Researcher: The surface this antibody Fv covers on the tail assembly chaperone is mostly helical, with hydrophobic side chains and histidines beside a group of acidic residues.

The target sequence is: MTARAHNPRPGVVLEIIRERETQHAVWGEQNHPAGTGPDVMLLGTLSRFSNLRDVAKVHTDIKAHAGKVTFADILVEEVFEALAEEDPAKLRAELIQVAAVAAQWAEAIDRAEAAR

The starting Fv is: VH: EVQLLESGGGLVQPGGSLRLSCAASGFISDLDYLSWVRQAPGKGLEWVSSIIDVLRSTYYADSVKGRFTISRDNSKNTLYLQMNSLRAEDTAVYYCARFKIDNKNPEKGSVVWGQGTTVTVSS VL: QAVLTQPASLSASPGASASLTCTLRSGDSVEGLHIYWYQQKPGSPPQYLLRYISDSDKQQGSGVPSRFSGSKDASANAGILLISGLQSEDEADYYCMIWEEYDQVFGGGTKLTVL

Modeller: Every structure and binding outcome here is computed, with no measured affinity behind it. HC and LC mark the antibody's heavy and light chain residues, numbered sequentially along each chain; residues without either label are the target's. Each variant is built on and compared with the reference, the best design so far.

Researcher: What does LC Leu33 to Ile do in CDR-L1?

Modeller: Predicted binding is unchanged. Both isomers rest against Ala66, so the position of the branch seems to matter little. The starting design remains the reference.

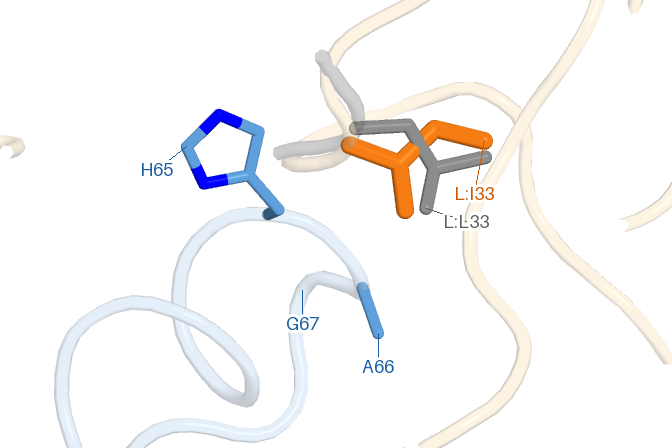
LC Leu33 to Ile near His65, Ala66 and Gly67, with the old side chain gray, the new one orange and target residues blue. Dashes in these pictures mark polar contacts in a single prediction; the discussion ignores those that don't recur across predictions.

Researcher: And HC Ile101 to Val, in CDR-H3?

Modeller: It comes out level in the prediction and is not kept. Valine, one carbon shorter, still touches Ile62 and His65 and hydrogen-bonds to His65 through its backbone. Nearby, HC Asn103 stops packing against Asp61, at no evident cost.

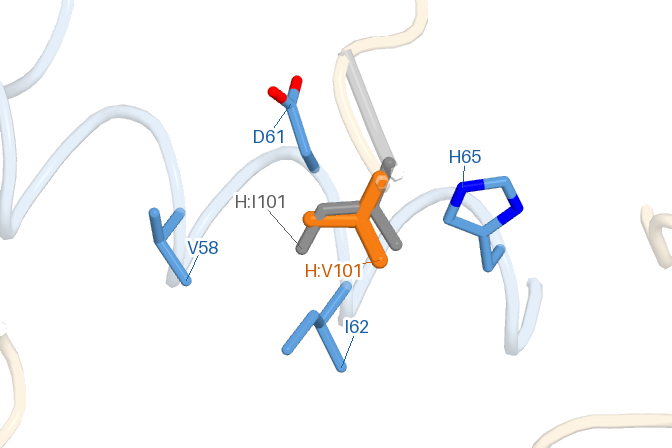
HC Ile101 to Val, with target Val58, Asp61, Ile62 and His65.

Researcher: What about HC Val54 to Leu, in CDR-H2?

Modeller: Predicted binding is greatly reduced, so valine stays. It sits against the target's Asp54 and Val58, whereas with leucine the antibody cannot be placed reliably. A longer side chain may not fit so close to the helix, though there are no new contacts to check that against.

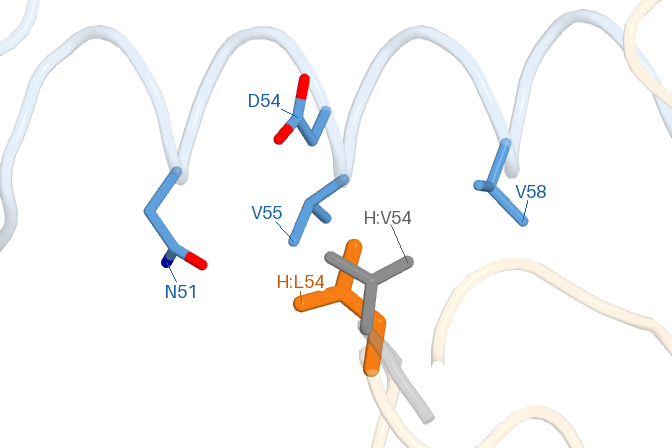
HC Val54 to Leu, with target Asn51, Asp54, Val55 and Val58.

Researcher: How does LC Ile53 to Gln fare in CDR-L2?

Modeller: Predicted affinity is about the same, and the reference stands. Neither residue touches the target consistently. Elsewhere, HC Ile101 loses its packing against His65, and HC Asn103 its hydrogen bonds to His65 and the Asp61 backbone. The contacts do not explain these indirect shifts.

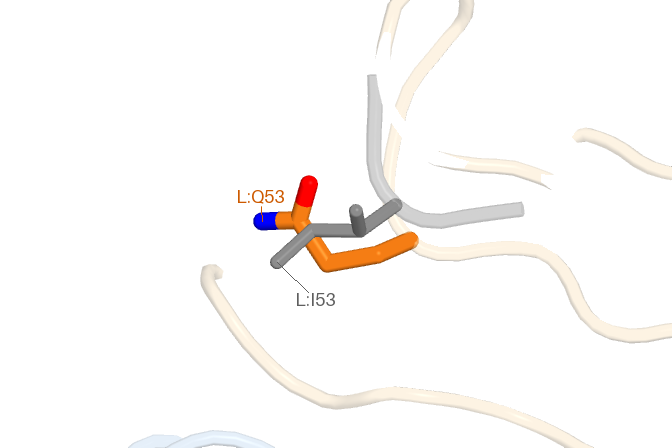
LC Ile53 to Gln, with no target residue near enough to be drawn.

Researcher: What happens with HC Asn103 to Gln, in CDR-H3?

Modeller: The modelled interface is no better or worse, so glutamine is not adopted. The longer amide keeps the Asp61 packing and the His65 hydrogen bond. It gives up the bond to the Asp61 backbone but lies against Ala64 and His65, plausibly an even trade.

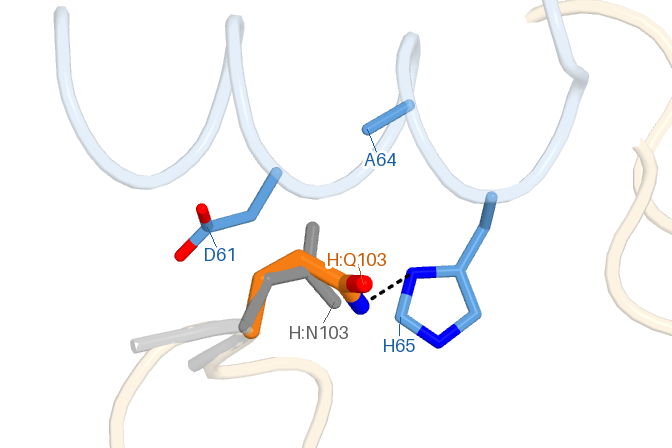
HC Asn103 to Gln, with target Asp61, Ala64 and His65.

Researcher: And LC Trp99 to Phe, in CDR-L3?

Modeller: This leaves predicted binding unchanged. The smaller ring covers the same Ile62, His65 and Ala66, which suggests the full indole is not needed. The reference keeps tryptophan.

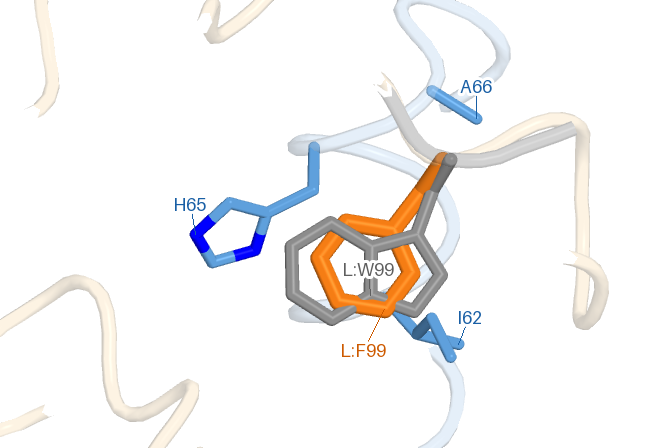
LC Trp99 to Phe, with target Ile62, His65 and Ala66.

Researcher: What does HC Leu55 to Phe do in CDR-H2?

Modeller: The modelled interface deteriorates sharply, and the mutation is dropped. Leucine nestles against the target's Val55 and Val58; with phenylalanine, no dependable bound arrangement emerges. Both are hydrophobic, so the ring's bulk or flat shape is the likelier problem.

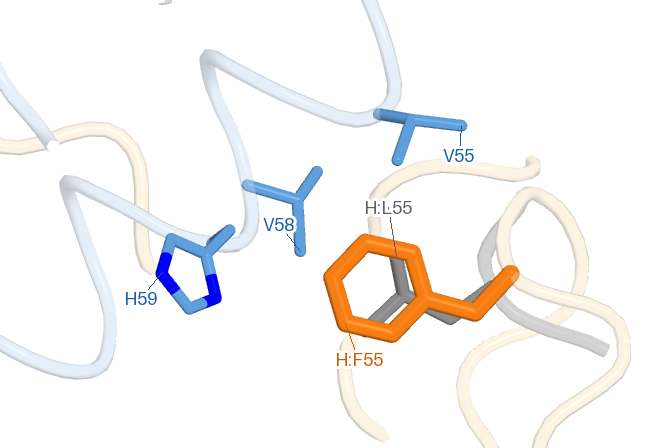
HC Leu55 to Phe, with target Val55, Val58 and His59.

Researcher: How about HC Asn103 to Arg?

Modeller: Predicted affinity increases, and this variant becomes the reference. Asparagine's hydrogen bonds to His65 and the Asp61 backbone give way to salt bridges with Asp61 and Glu77, while the packing against Asp61 remains. A long, positive side chain suits this acidic patch chemically, although that does not establish charge as the cause of the gain.

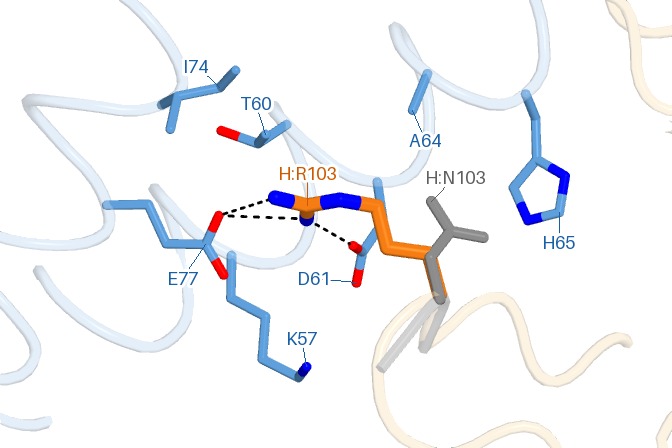
HC Asn103 to Arg, with target residues including Asp61, His65 and Glu77.

Researcher: What comes of combining LC Gly32 to His and LC Leu33 to Gln in CDR-L1 with LC Glu101 to Asp in CDR-L3?

Modeller: Together they tie with the reference in the prediction and are not carried forward. LC His32 settles against Gly67, which glycine only grazes. LC Gln33 keeps the Ala66 contact and adds a hydrogen bond to its backbone. LC Asp101 forms a salt bridge with Lys68, where glutamate makes only faint contact.

Against that, His65 loses hydrogen bonds with the HC Ile101 backbone and the LC His34 side chain, and LC Trp99 comes off Ile62. Gains at the edge may be cancelling losses at the centre.

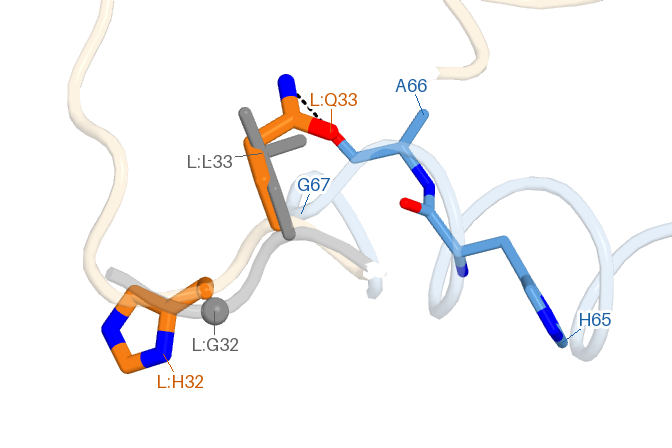
LC Leu33 to Gln and LC Gly32 to His, with target His65, Ala66 and Gly67.

Researcher: And HC Arg103 to Thr?

Modeller: Predicted binding is essentially unchanged, so arginine stays. The small, neutral threonine touches His65 and gives up the Asp61 packing and the salt bridges to Asp61 and Glu77. Those bridges therefore look dispensable, and the contacts do not explain why threonine matches arginine when asparagine does not.

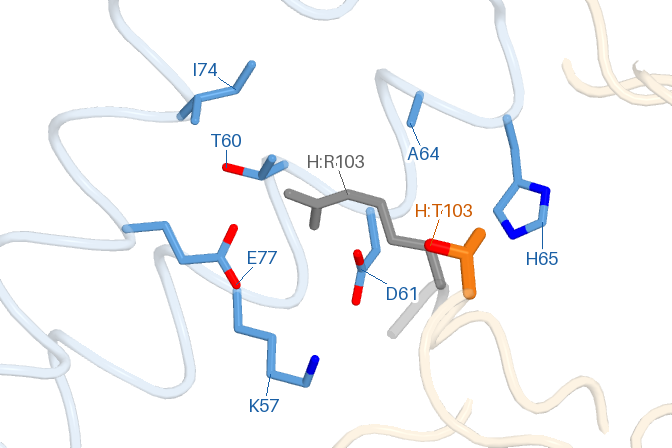
HC Arg103 to Thr, with target residues including Asp61, His65 and Glu77.

Researcher: What about HC Ile101 to Phe?

Modeller: Predicted affinity holds steady, as does the reference. Like isoleucine, the ring meets Asp61, Ile62 and His65, but the backbone hydrogen bond to His65 goes, and HC Tyr33 leaves Ile62. HC Arg103 trades its packing and salt bridge with Asp61 for a backbone hydrogen bond to it and contact with Thr60 and Ala64. This loop seems able to rearrange around extra bulk.

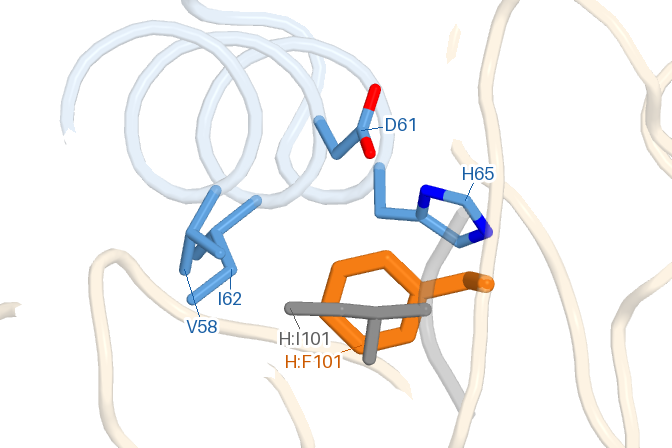
HC Ile101 to Phe, with target Val58, Asp61, Ile62 and His65.

Researcher: How do HC Ile101 to Leu, LC His34 to Ala in CDR-L1 and LC Trp99 to Ile fare together?

Modeller: The variant comes out ahead in the prediction, and all three mutations enter the reference. HC Leu101 touches only His65, without isoleucine's backbone hydrogen bond. LC Ala34 loses the side-chain hydrogen bond to His65 but retains the packing and the bond between their backbones. LC Ile99 merely brushes Ile62, His65 and Ala66, which tryptophan covers.

HC Arg103 gains contact with Thr60 and Ala64 and swaps its Asp61 salt bridge for a backbone hydrogen bond. HC Ile52 parts from Val58, and HC Lys104 from Glu77. So many losses make the gain hard to explain. Smaller side chains might ease crowding around His65, but no single mutation can take the credit.

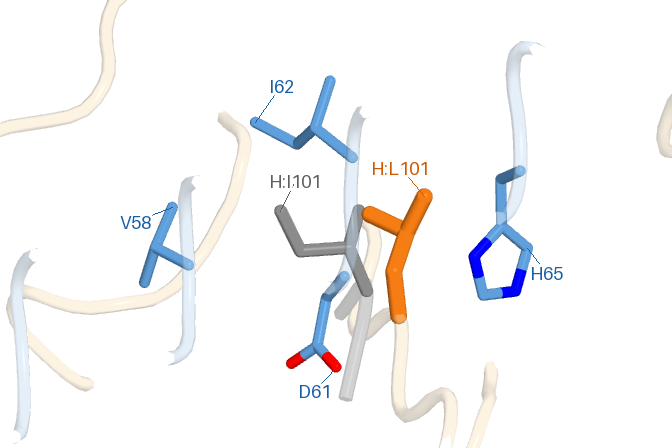
HC Ile101 to Leu, with target Val58, Asp61, Ile62 and His65.

Researcher: And HC Leu31 to Lys in CDR-H1, with HC Arg103 to Tyr and LC Ile99 to Phe?

Modeller: Predicted affinity decreases, so none is kept. HC Lys31 holds leucine's contacts with Asp54 and Val58 and adds a salt bridge to Asp54, but loses Lys57. HC Tyr103 reproduces arginine's packing and backbone hydrogen bond, without the Glu77 salt bridge. LC Phe99 meets Ala66 more firmly than isoleucine does. Meanwhile HC Leu101 gains Asp61, and the framework residue LC Arg51 leaves His65.

Placing lysine near the target's Lys57 could be costly, but the mutations cannot be separated. The threonine variant cautions against blaming the lost Glu77 bridge alone.

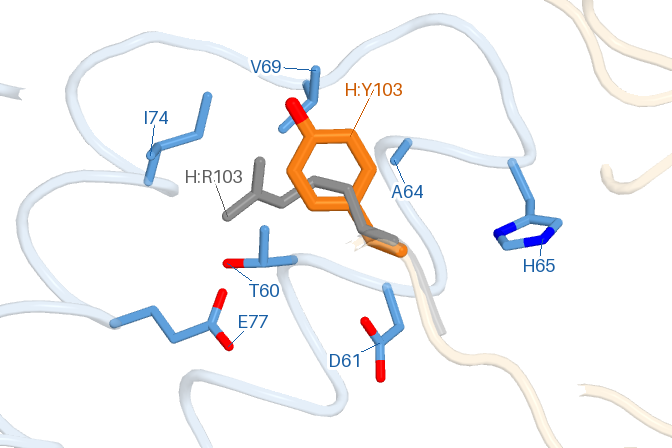
HC Arg103 to Tyr, with target residues including Thr60, Asp61, Ala64, Ile74 and Glu77.

Researcher: What does HC Gly109 to Glu do in CDR-H3?

Modeller: The modelled interface improves, making this the reference. Glycine has no lasting contact with the target, whereas glutamate reaches His65 and hydrogen-bonds to it. HC Ile52 also regains Val58. A carboxylate is a good partner for a histidine ring's NH, so the new bond plausibly contributes.

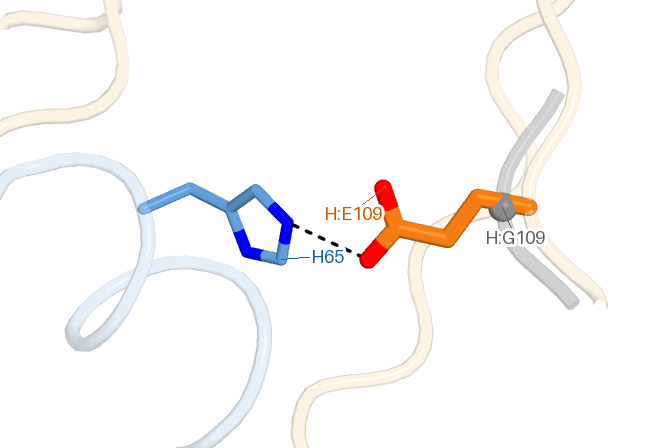
HC Gly109 to Glu, with target His65.

Researcher: Which design is best overall?

Modeller: That one, which comes out far ahead of the start in the prediction and has a confidently modelled interface. It carries HC Ile101 to Leu, HC Asn103 to Arg, HC Gly109 to Glu, LC His34 to Ala and LC Trp99 to Ile.

Its sequence is: VH: EVQLLESGGGLVQPGGSLRLSCAASGFISDLDYLSWVRQAPGKGLEWVSSIIDVLRSTYYADSVKGRFTISRDNSKNTLYLQMNSLRAEDTAVYYCARFKLDRKNPEKESVVWGQGTTVTVSS VL: QAVLTQPASLSASPGASASLTCTLRSGDSVEGLAIYWYQQKPGSPPQYLLRYISDSDKQQGSGVPSRFSGSKDASANAGILLISGLQSEDEADYYCMIIEEYDQVFGGGTKLTVL

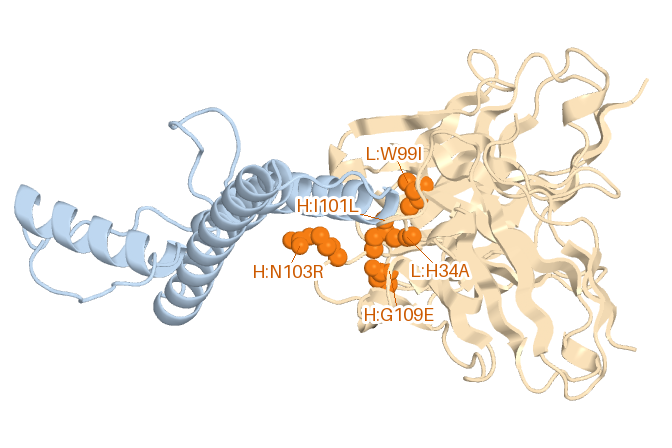
The final complex, with the target pale blue, the binder pale orange and side chains that differ from the start as orange spheres.

Researcher: So what does this target want from a binder?

Modeller: The predictions favor aliphatic side chains around Val58, supplied by HC Leu31, HC Ile52, HC Val54 and HC Leu55. At His65 they favor a hydrogen-bonding partner, HC Glu109, alongside the backbone bond from LC Ala34 and packing from HC Leu101, LC Tyr36 and LC Arg51. HC position 101 and LC position 99 accept hydrophobic residues of several sizes, with the smaller light chain residues favored only as part of a combination.

Complementary charges line the rest: HC Asp102 pairs with Lys57, and HC Lys104 with Glu78 and Glu81, though no variant tests either. HC Arg103 reaches Glu77 and is favored over asparagine, but threonine does about as well, so charge there appears optional.

Extra polar contacts at the light chain's edge bring no net predicted gain, and the combination of HC Lys31, HC Tyr103 and LC Phe99 is disfavored. Above all, the predictions favor avoiding extra bulk at HC positions 54 and 55, where valine and leucine lie against the target's helix.